Nanobody mutations against a JAB domain-containing protein

The target is a JAB domain-containing protein from Moraxellaceae.

Target sequence: MIKHIFTFDNLSPIKNILIEDIVIKYMRQYQQIEKGLPEACGILMGEKRGINQEYLILKHISMPQHSDIRQPYYYHRQTKGHQEILNHYHKLTNGTIQYMGEWHTHPQKIAKPSLTDYIAWLQTCKYFSNVVLIFYIVGNEQDWIGIQMNERIFEPIEYELES

Starting nanobody, numbered sequentially along the chain: QVQLVESGGGLVQAGGSLRLSCAASGIIFTNFNMGWYRQAPGKERELVAGIASKSDLAYYADSVKGRFTISRDNAKNTVYLQMNSLKPEDTAVYYCAAQNTINPALIYWGQGTQVTVSS

Folding the sequences together gives this model.
């Protein structure tokens, strides 16, 4: 099973994020490879491991839901649907699977957070003090991943594929 | 007609300071997040700093944290970038950007101002 491993430096609250390849493949079904395709978004779900919960494992996502508002450069995720999916996995795993963050798509070849992405994430952290969240952006050729704790955003320093 | 007009660029020695300004017209300024991007020759345009439409909340790229400060004056429809402790690697064309908080596809760009940091 192919796994994507992202490594962070010593300043980060997280040492590694592991993402199973199937998780990335599900998000890439919504790539905006043609002009006018709507932006997609969902939640990230997984496990925290290690003594200091410094290892994150992404196992599941929610897909765009029927009630979501989707436009080429705009997405509004409705709670209904996404929360039901989270509750399902949380119950199935006796609480091992938990909310880990959010994902969305960009129409660019190389995904990078927009000005509005960064501002929205910083605004959101006011409601999640001392919580680590993962943000994943699907590009058409290269994705972007980062983590946030409080007002600080960290990007990985290394990436590798493992079989 | 939307206009973003940058000023304050120029040539400065390493360790020096510059203050960039961007005056906006033709928009409801408080509906936009404001940012500064830069582009060095042969490199992609990158976000350097951003500031929320109605608060002091600001983002900074790691390469400029502690050296650069973004601010906005909503009464003057102007955003500023105070750049201190400048390094040769800060050499780039700096672009002002305005991105709507509700419709991110509404993004406007200035024409850019050159910043050159010599050693």
């Amino acid at each position: 099973m192919i796994k994507h491993i992202f490594t962070f430096d010593n300043l980060s609250p997280i040492k590694n994020i592991l993402i199973e390849d199937i998780v990335i493949k599900y998000m890439r079904q919504y790539q905006q490879i043609e002009k006018g395709l709507p932006e997609a978004c969902g939640i990230l779900m997984g496990e925290k491991r290690g003594i200091n919960q410094e290892y994150l494992i992404l196992k599941h996502i929610s897909m765009p839901q029927h009630s979501d508002i989707r436009q080429p450069y705009y997405y509004h995720r409705q709670t209904k649907g996404h929360q039901e999916i989270l509750n399902h996995y949380h119950k199935l795993t006796n609480g091992t699977i938990q909310y880990m963050g959010e994902w969305h798509t960009h129409p660019q070849k190389i995904a990078k957070p927009s000005l509005t992405d960064y501002i929205a994430w910083l605004q959101t952290c006011k409601y999640f003090s001392n919580v680590v969240l993962i943000f994943y952006i699907v590009g058409n050729e290269q994705d972007w991943i980062g983590i946030q704790m409080n007002e600080r955003i960290f990007e990985p320093i290394e990436y590798e594929l493992e079989s | 007609q939307v206009q973003l007009v940058e000023s304050g660029g120029g040539l400065v020695q390493a360790g020096g300071s510059l203050r960039l300004s961007c005056a906006a017209s033709g928009i409801i300024f408080t509906n936009f997040n404001m940012g500064w991007y830069r582009q060095a020759p042969g490199k992609e345009r990158e976000l350097v700093a951003g500031i929320a439409s109605k608060s002091d909340l600001a983002y900074y790229a790691d390469s400029v944290k502690g050296r650069f400060t973004i601010s906005r004056d909503n009464a003057k429809n102007t955003v500023y970038l105070q750049m201190n402790s400048l390094k040769p690697e800060d050499t780039a064309v700096y672009y002002c950007a305005a991105q709507n908080t509700i419709n991110p596809a509404l993004i406007y760009w200035g024409q850019g101002t050159q910043v050159t940091v010599s050693s």

All structures and binding effects described here come from computation, not measurement.

Once the G35Q+P104I variant is adopted, the binder is predicted to bind far more loosely than the starting design. Beforehand, binder G35 in CDR1 only grazes target L115, and P104 in CDR3 rests against target Y73. The candidate has no reliable pose. Glutamine may crowd the glycine site, but the two mutations cannot be separated.

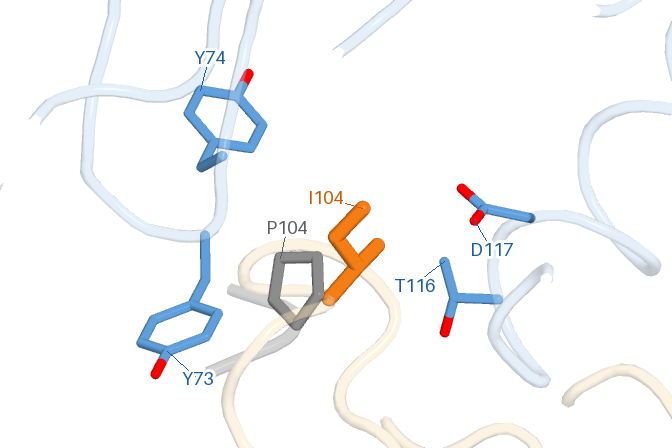
P104I laid onto the earlier design's pose near target Y73, Y74, T116 and D117, with the old side chain gray, the new one orange and target residues blue. Each close-up shows one of several predicted models, with close polar atoms joined by dashes; only those that persist from model to model count as bonds in the text.

Predicted binding after L57N+P104R remains comparable. In CDR2, position 57 trades packing on target L122 and Q123 for a hydrogen bond and packing with K126. Binder R104 forms salt bridges with target E39 and D117, makes a backbone hydrogen bond with Y73, and packs on Y73 and T116. Arginine suits this acidic patch, so losing the leucine may cancel a gain. The starting design remains the running best.

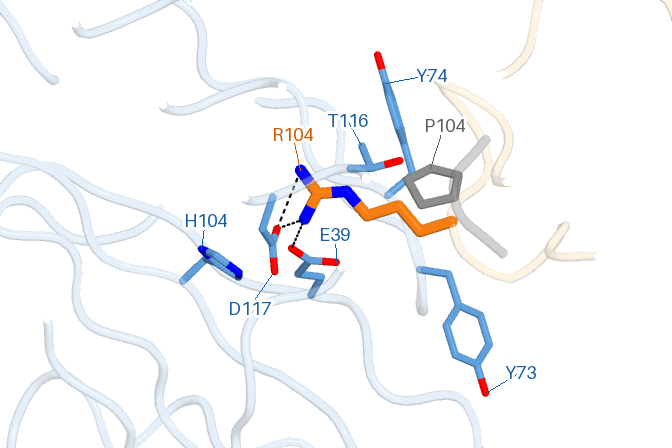
P104R with target E39, Y73, H104, T116 and D117.

Note on Y59K+A97V: predicted binding goes down sharply, and no dependable pose emerges. Binder Y59 in CDR2 originally covers target Y118, L122 and I153, while A97 in CDR3 only brushes L115. Lysine seems a poor substitute for a ring on that hydrophobic surface, though the valine could also contribute.

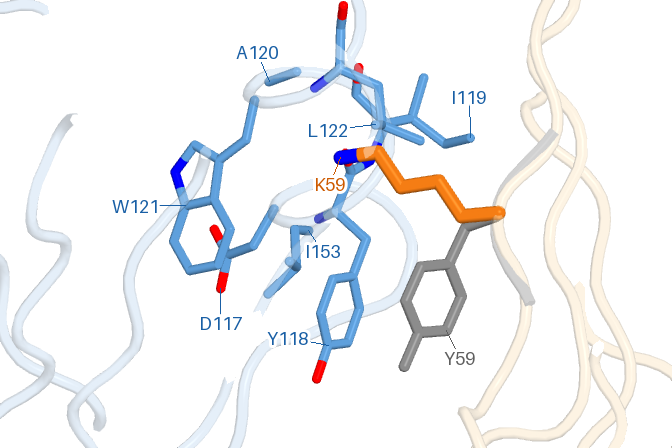
Y59K laid onto the earlier design's pose near target Y118, L122 and I153.

With Q99T+A105I, both in CDR3, the binder is expected to bind more loosely. Binder Q99 hydrogen-bonds to the backbone of target T116, whereas the shorter threonine hardly reaches it, and binder N33 also loses its hydrogen bond to T116. Position 105 keeps target Y73 and adds P107. The extra packing apparently does not repay the lost polar contacts.

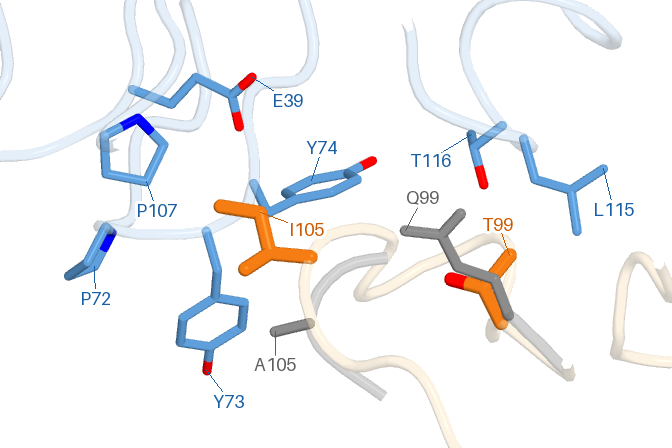
Q99T+A105I with target Y73, P107, L115 and T116.

Modelled binding after G35S+L57I deteriorates severely, leaving no credible pose. Serine adds a side chain near target L115, and isoleucine moves the branch point of the binder residue that lay on target L122 and Q123. Both candidates that replace G35 lose the pose, which suggests little room there, although neither tests it alone.

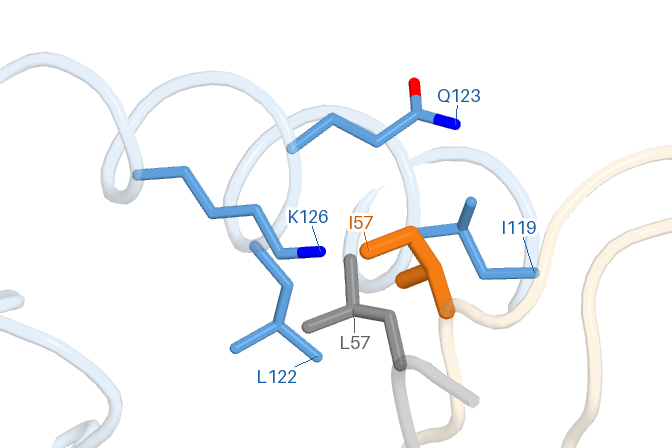
L57I with target I119, L122, Q123 and K126.

Note on G50V: predicted binding stays put. Glycine at this CDR2 site scarcely meets the target, while valine packs on target L115, Y118 and I119. Binder Y37 and A52 gain packing and Q99 gains a hydrogen bond to target S114, but binder N33 and L47 lose their packing on L115. The contacts may be more redistributed than strengthened, and the mutation is not kept.

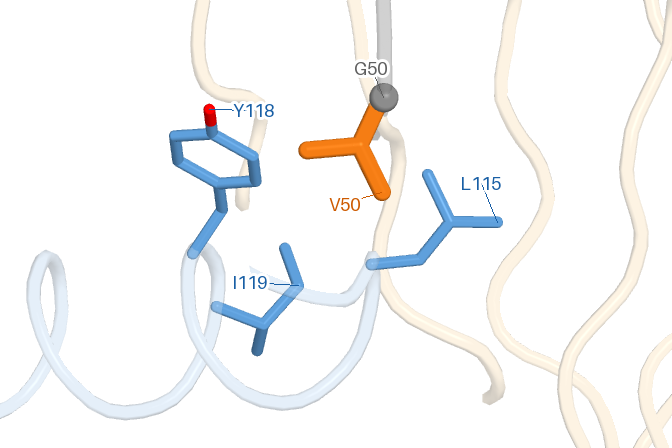
G50V with target L115, Y118 and I119.

Once A52R+Q99T is introduced, the binder is predicted to bind much more loosely and has no reliable pose. Binder A52 in CDR2 sits at the edge of contact with target I119 and Q123, and Q99 supplies the hydrogen bond to T116. Q99T kept a pose when paired with A105I, so the bulky, charged arginine is the likelier cause.

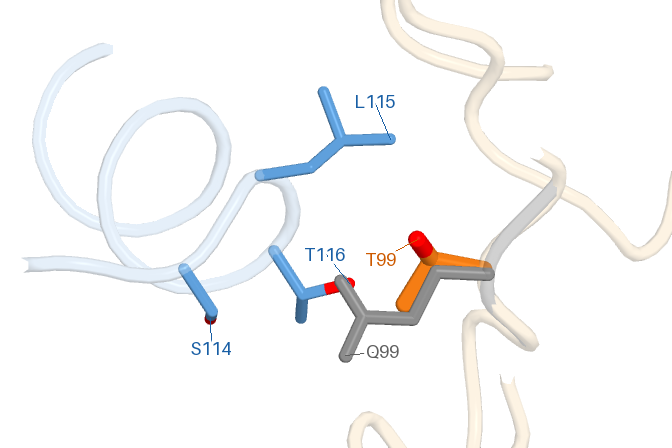
Q99T laid onto the earlier design's pose near target S114, L115 and T116.

Computed binding after L57F+N100L deteriorates greatly. A rigid ring replaces the binder leucine on target L122 and Q123, and a hydrophobic side chain replaces a CDR3 asparagine that only skims T116. With no trustworthy pose, the contacts cannot say which mutation is responsible.

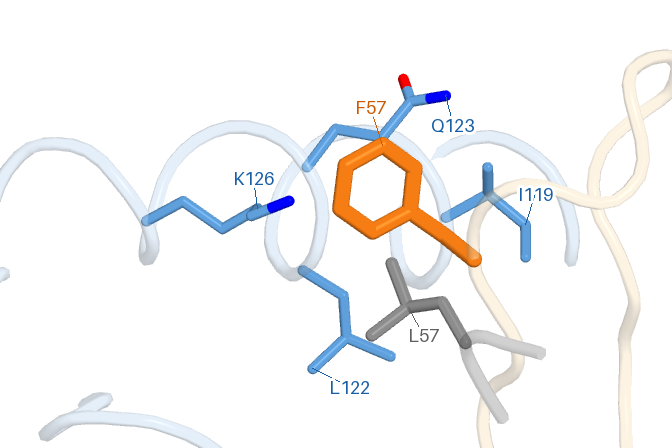
L57F with target I119, L122, Q123 and K126.

Note on P104Y: expected binding stays put. Tyrosine keeps the packing on target Y73 and adds packing on T116, while binder I102 settles against target Y74. Unlike proline it has a backbone NH, and a backbone hydrogen bond with Y73 appears. The site evidently accepts a large residue, but these contacts bring no clear gain, so the running best is unchanged.

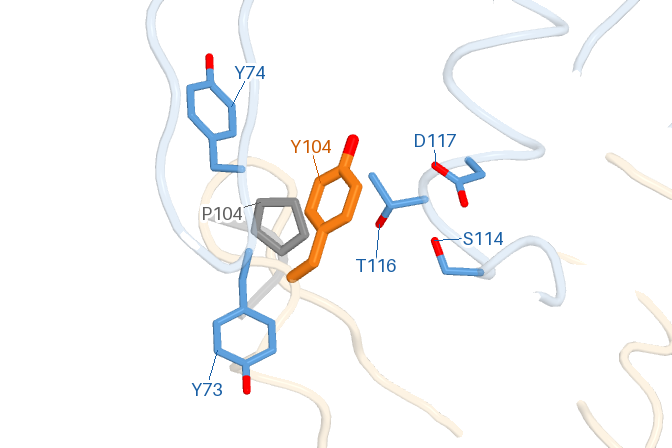
P104Y with target Y73, Y74, T116 and D117.

With A52I alone, the binder is predicted to bind far more loosely, and no convincing pose remains. The original alanine makes only marginal contact with target I119 and Q123. Together with the A52R candidate, this suggests a space too narrow for a large side chain, whether charged or hydrophobic.

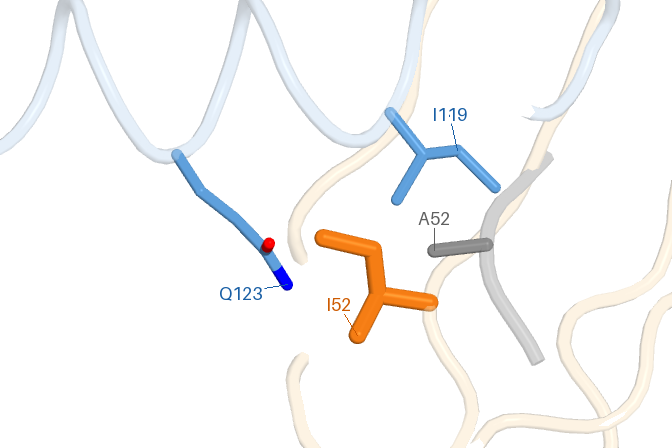
A52I with target I119 and Q123.

Predicted binding after Y59D+P104W deteriorates steeply, again without a reliable pose. Aspartate puts a short, charged group where the binder tyrosine covered target Y118, L122 and I153, and tryptophan adds bulk beside Y73. Since position 104 tolerates tyrosine, suspicion falls more on Y59D, though tryptophan is larger still.

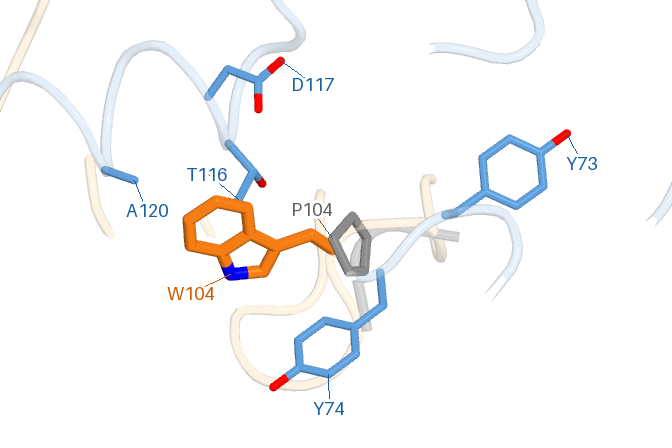
P104W laid onto the earlier design's pose near target Y73, Y74, T116 and D117.

Note on I102R+P104R: predicted binding goes up substantially. In CDR3, binder R102 packs on target Y74, which isoleucine had only grazed. R104 forms salt bridges with target E39 and D117, makes the backbone hydrogen bond with Y73, and packs on Y73 and Y75. Arginine can both lie along an aromatic ring and pair with carboxylates, which plausibly suits this surface. This candidate becomes the running best.

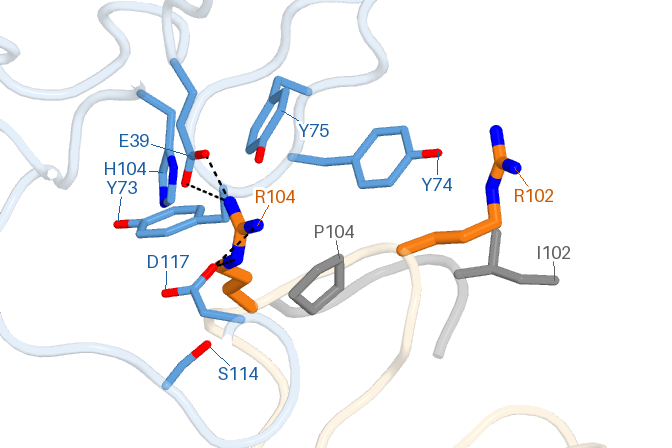
I102R+P104R with target E39, Y73, Y74, Y75 and D117.

Once G50V+A105S is added to the two arginines, the binder is expected to bind more tightly. Binder V50 again packs on target L115, Y118 and I119, with much the same reshuffling of its neighbors, including the Q99 hydrogen bond to target S114. S105 keeps target Y73 and adds P107. G50V was neutral alone, so the gain may come from serine or from the new context. Both mutations join the running best.

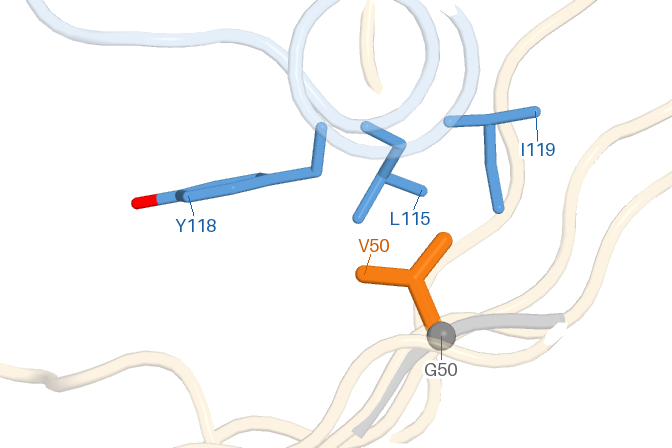
G50V with target L115, Y118 and I119.

Modelled binding after Y59E+R104W deteriorates drastically, with no dependable pose. The candidate removes the binder ring that packs on target Y118 and I153, along with the arginine that pairs with E39 and D117. Either loss could matter. All the charged replacements of Y59 lose the pose, though each comes with a second mutation.

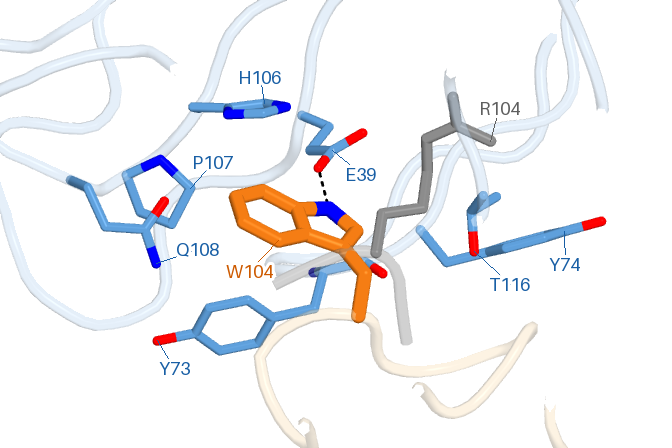
R104W with target E39, Y73, Y74, H106 and T116.

Note on L57V+A58G: predicted binding goes down. The shorter valine still packs on target L122 but loses Q123, and binder position 58 stays marginal to L122. Framework D62 also loses contact with target R152. Reduced reach and a more flexible CDR2 are both plausible causes.

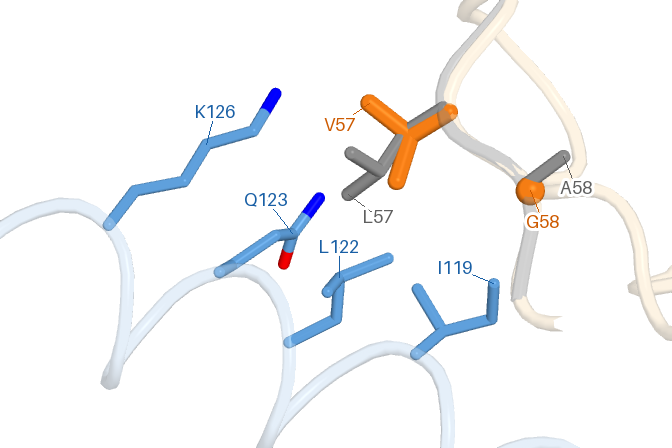
L57V+A58G with target I119, L122, Q123 and K126.

With the reversion R102I, the binder is predicted to bind more loosely. Isoleucine still packs on target Y74, and a few contacts even appear elsewhere, so the contacts alone do not explain the drop. This single mutation does show that arginine contributes at position 102, perhaps through a cation–π interaction with the tyrosine. R102 is retained.

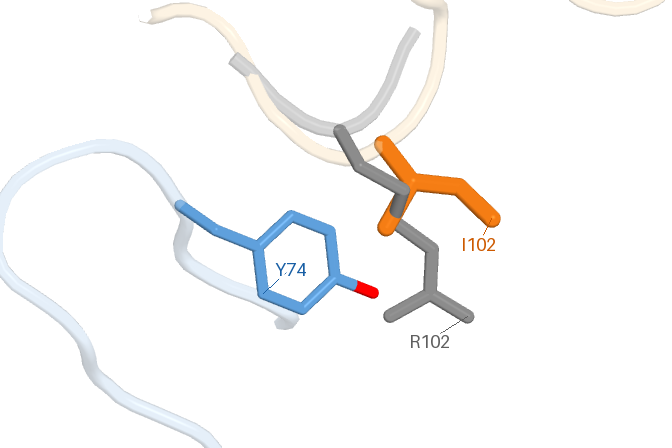
R102I with target Y74.

Computed binding after Q99E improves. Like glutamine, binder E99 hydrogen-bonds to the backbone of target L115 and T116 and to the T116 side chain, and it packs on L115. The bond to S114 disappears, as does a little packing by binder N103 and R104. With no contacts added, the explanation may be that a carboxylate accepts hydrogen bonds from backbone NH groups more strongly than an amide does. The mutation is kept.

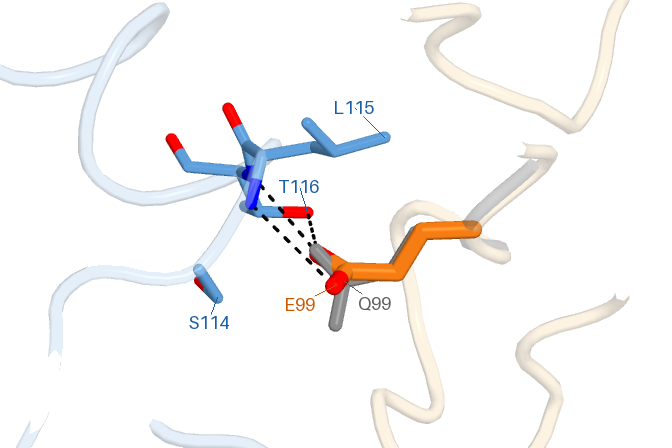
Q99E with target S114, L115 and T116.

The best design overall carries G50V+Q99E+I102R+P104R+A105S. It has a confidently modelled interface and is predicted to bind far better than the start.

Final sequence: QVQLVESGGGLVQAGGSLRLSCAASGIIFTNFNMGWYRQAPGKERELVAVIASKSDLAYYADSVKGRFTISRDNAKNTVYLQMNSLKPEDTAVYYCAAENTRNRSLIYWGQGTQVTVSS

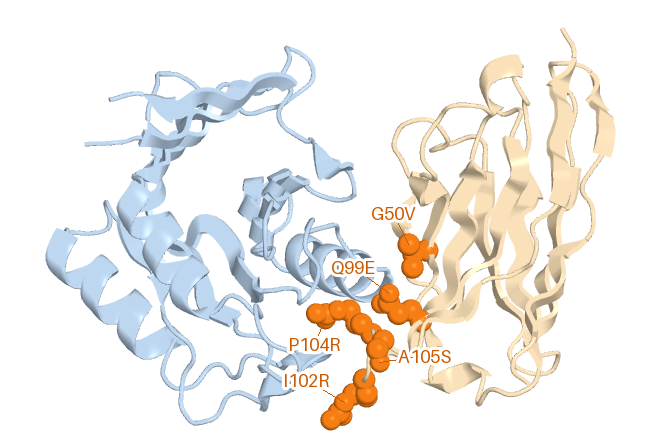
The whole final complex, with the target pale blue, the binder pale orange and side chains that differ from the start as orange spheres.

The predictions favor a binder that covers the target's hydrophobic helical face at L115, Y118, I119 and L122. Binder Y37, L47, V50, A52 and L57 do this, with aromatic Y59 bridging target Y118 and I153. At target L115 and T116, they favor a long hydrogen-bond acceptor at binder position 99, glutamate over glutamine, with N33 also bonding to T116.

In CDR3, they favor arginine at 102 against target Y74, alongside arginine at 104, which in the final model pairs with target E39 and bonds to the Y73 backbone. A small serine at 105 rests on Y73. Framework salt bridges complete the modelled interface, though no mutation tests them: binder E44, D62 and K65 pair with target K112, R152 and E151, respectively.

The clearest thing to avoid is bulk at binder position 52. On evidence from paired mutations only, the predictions also disfavor replacing G35, putting a charge at 59, shortening 99 to threonine, and using valine, isoleucine or phenylalanine at 57.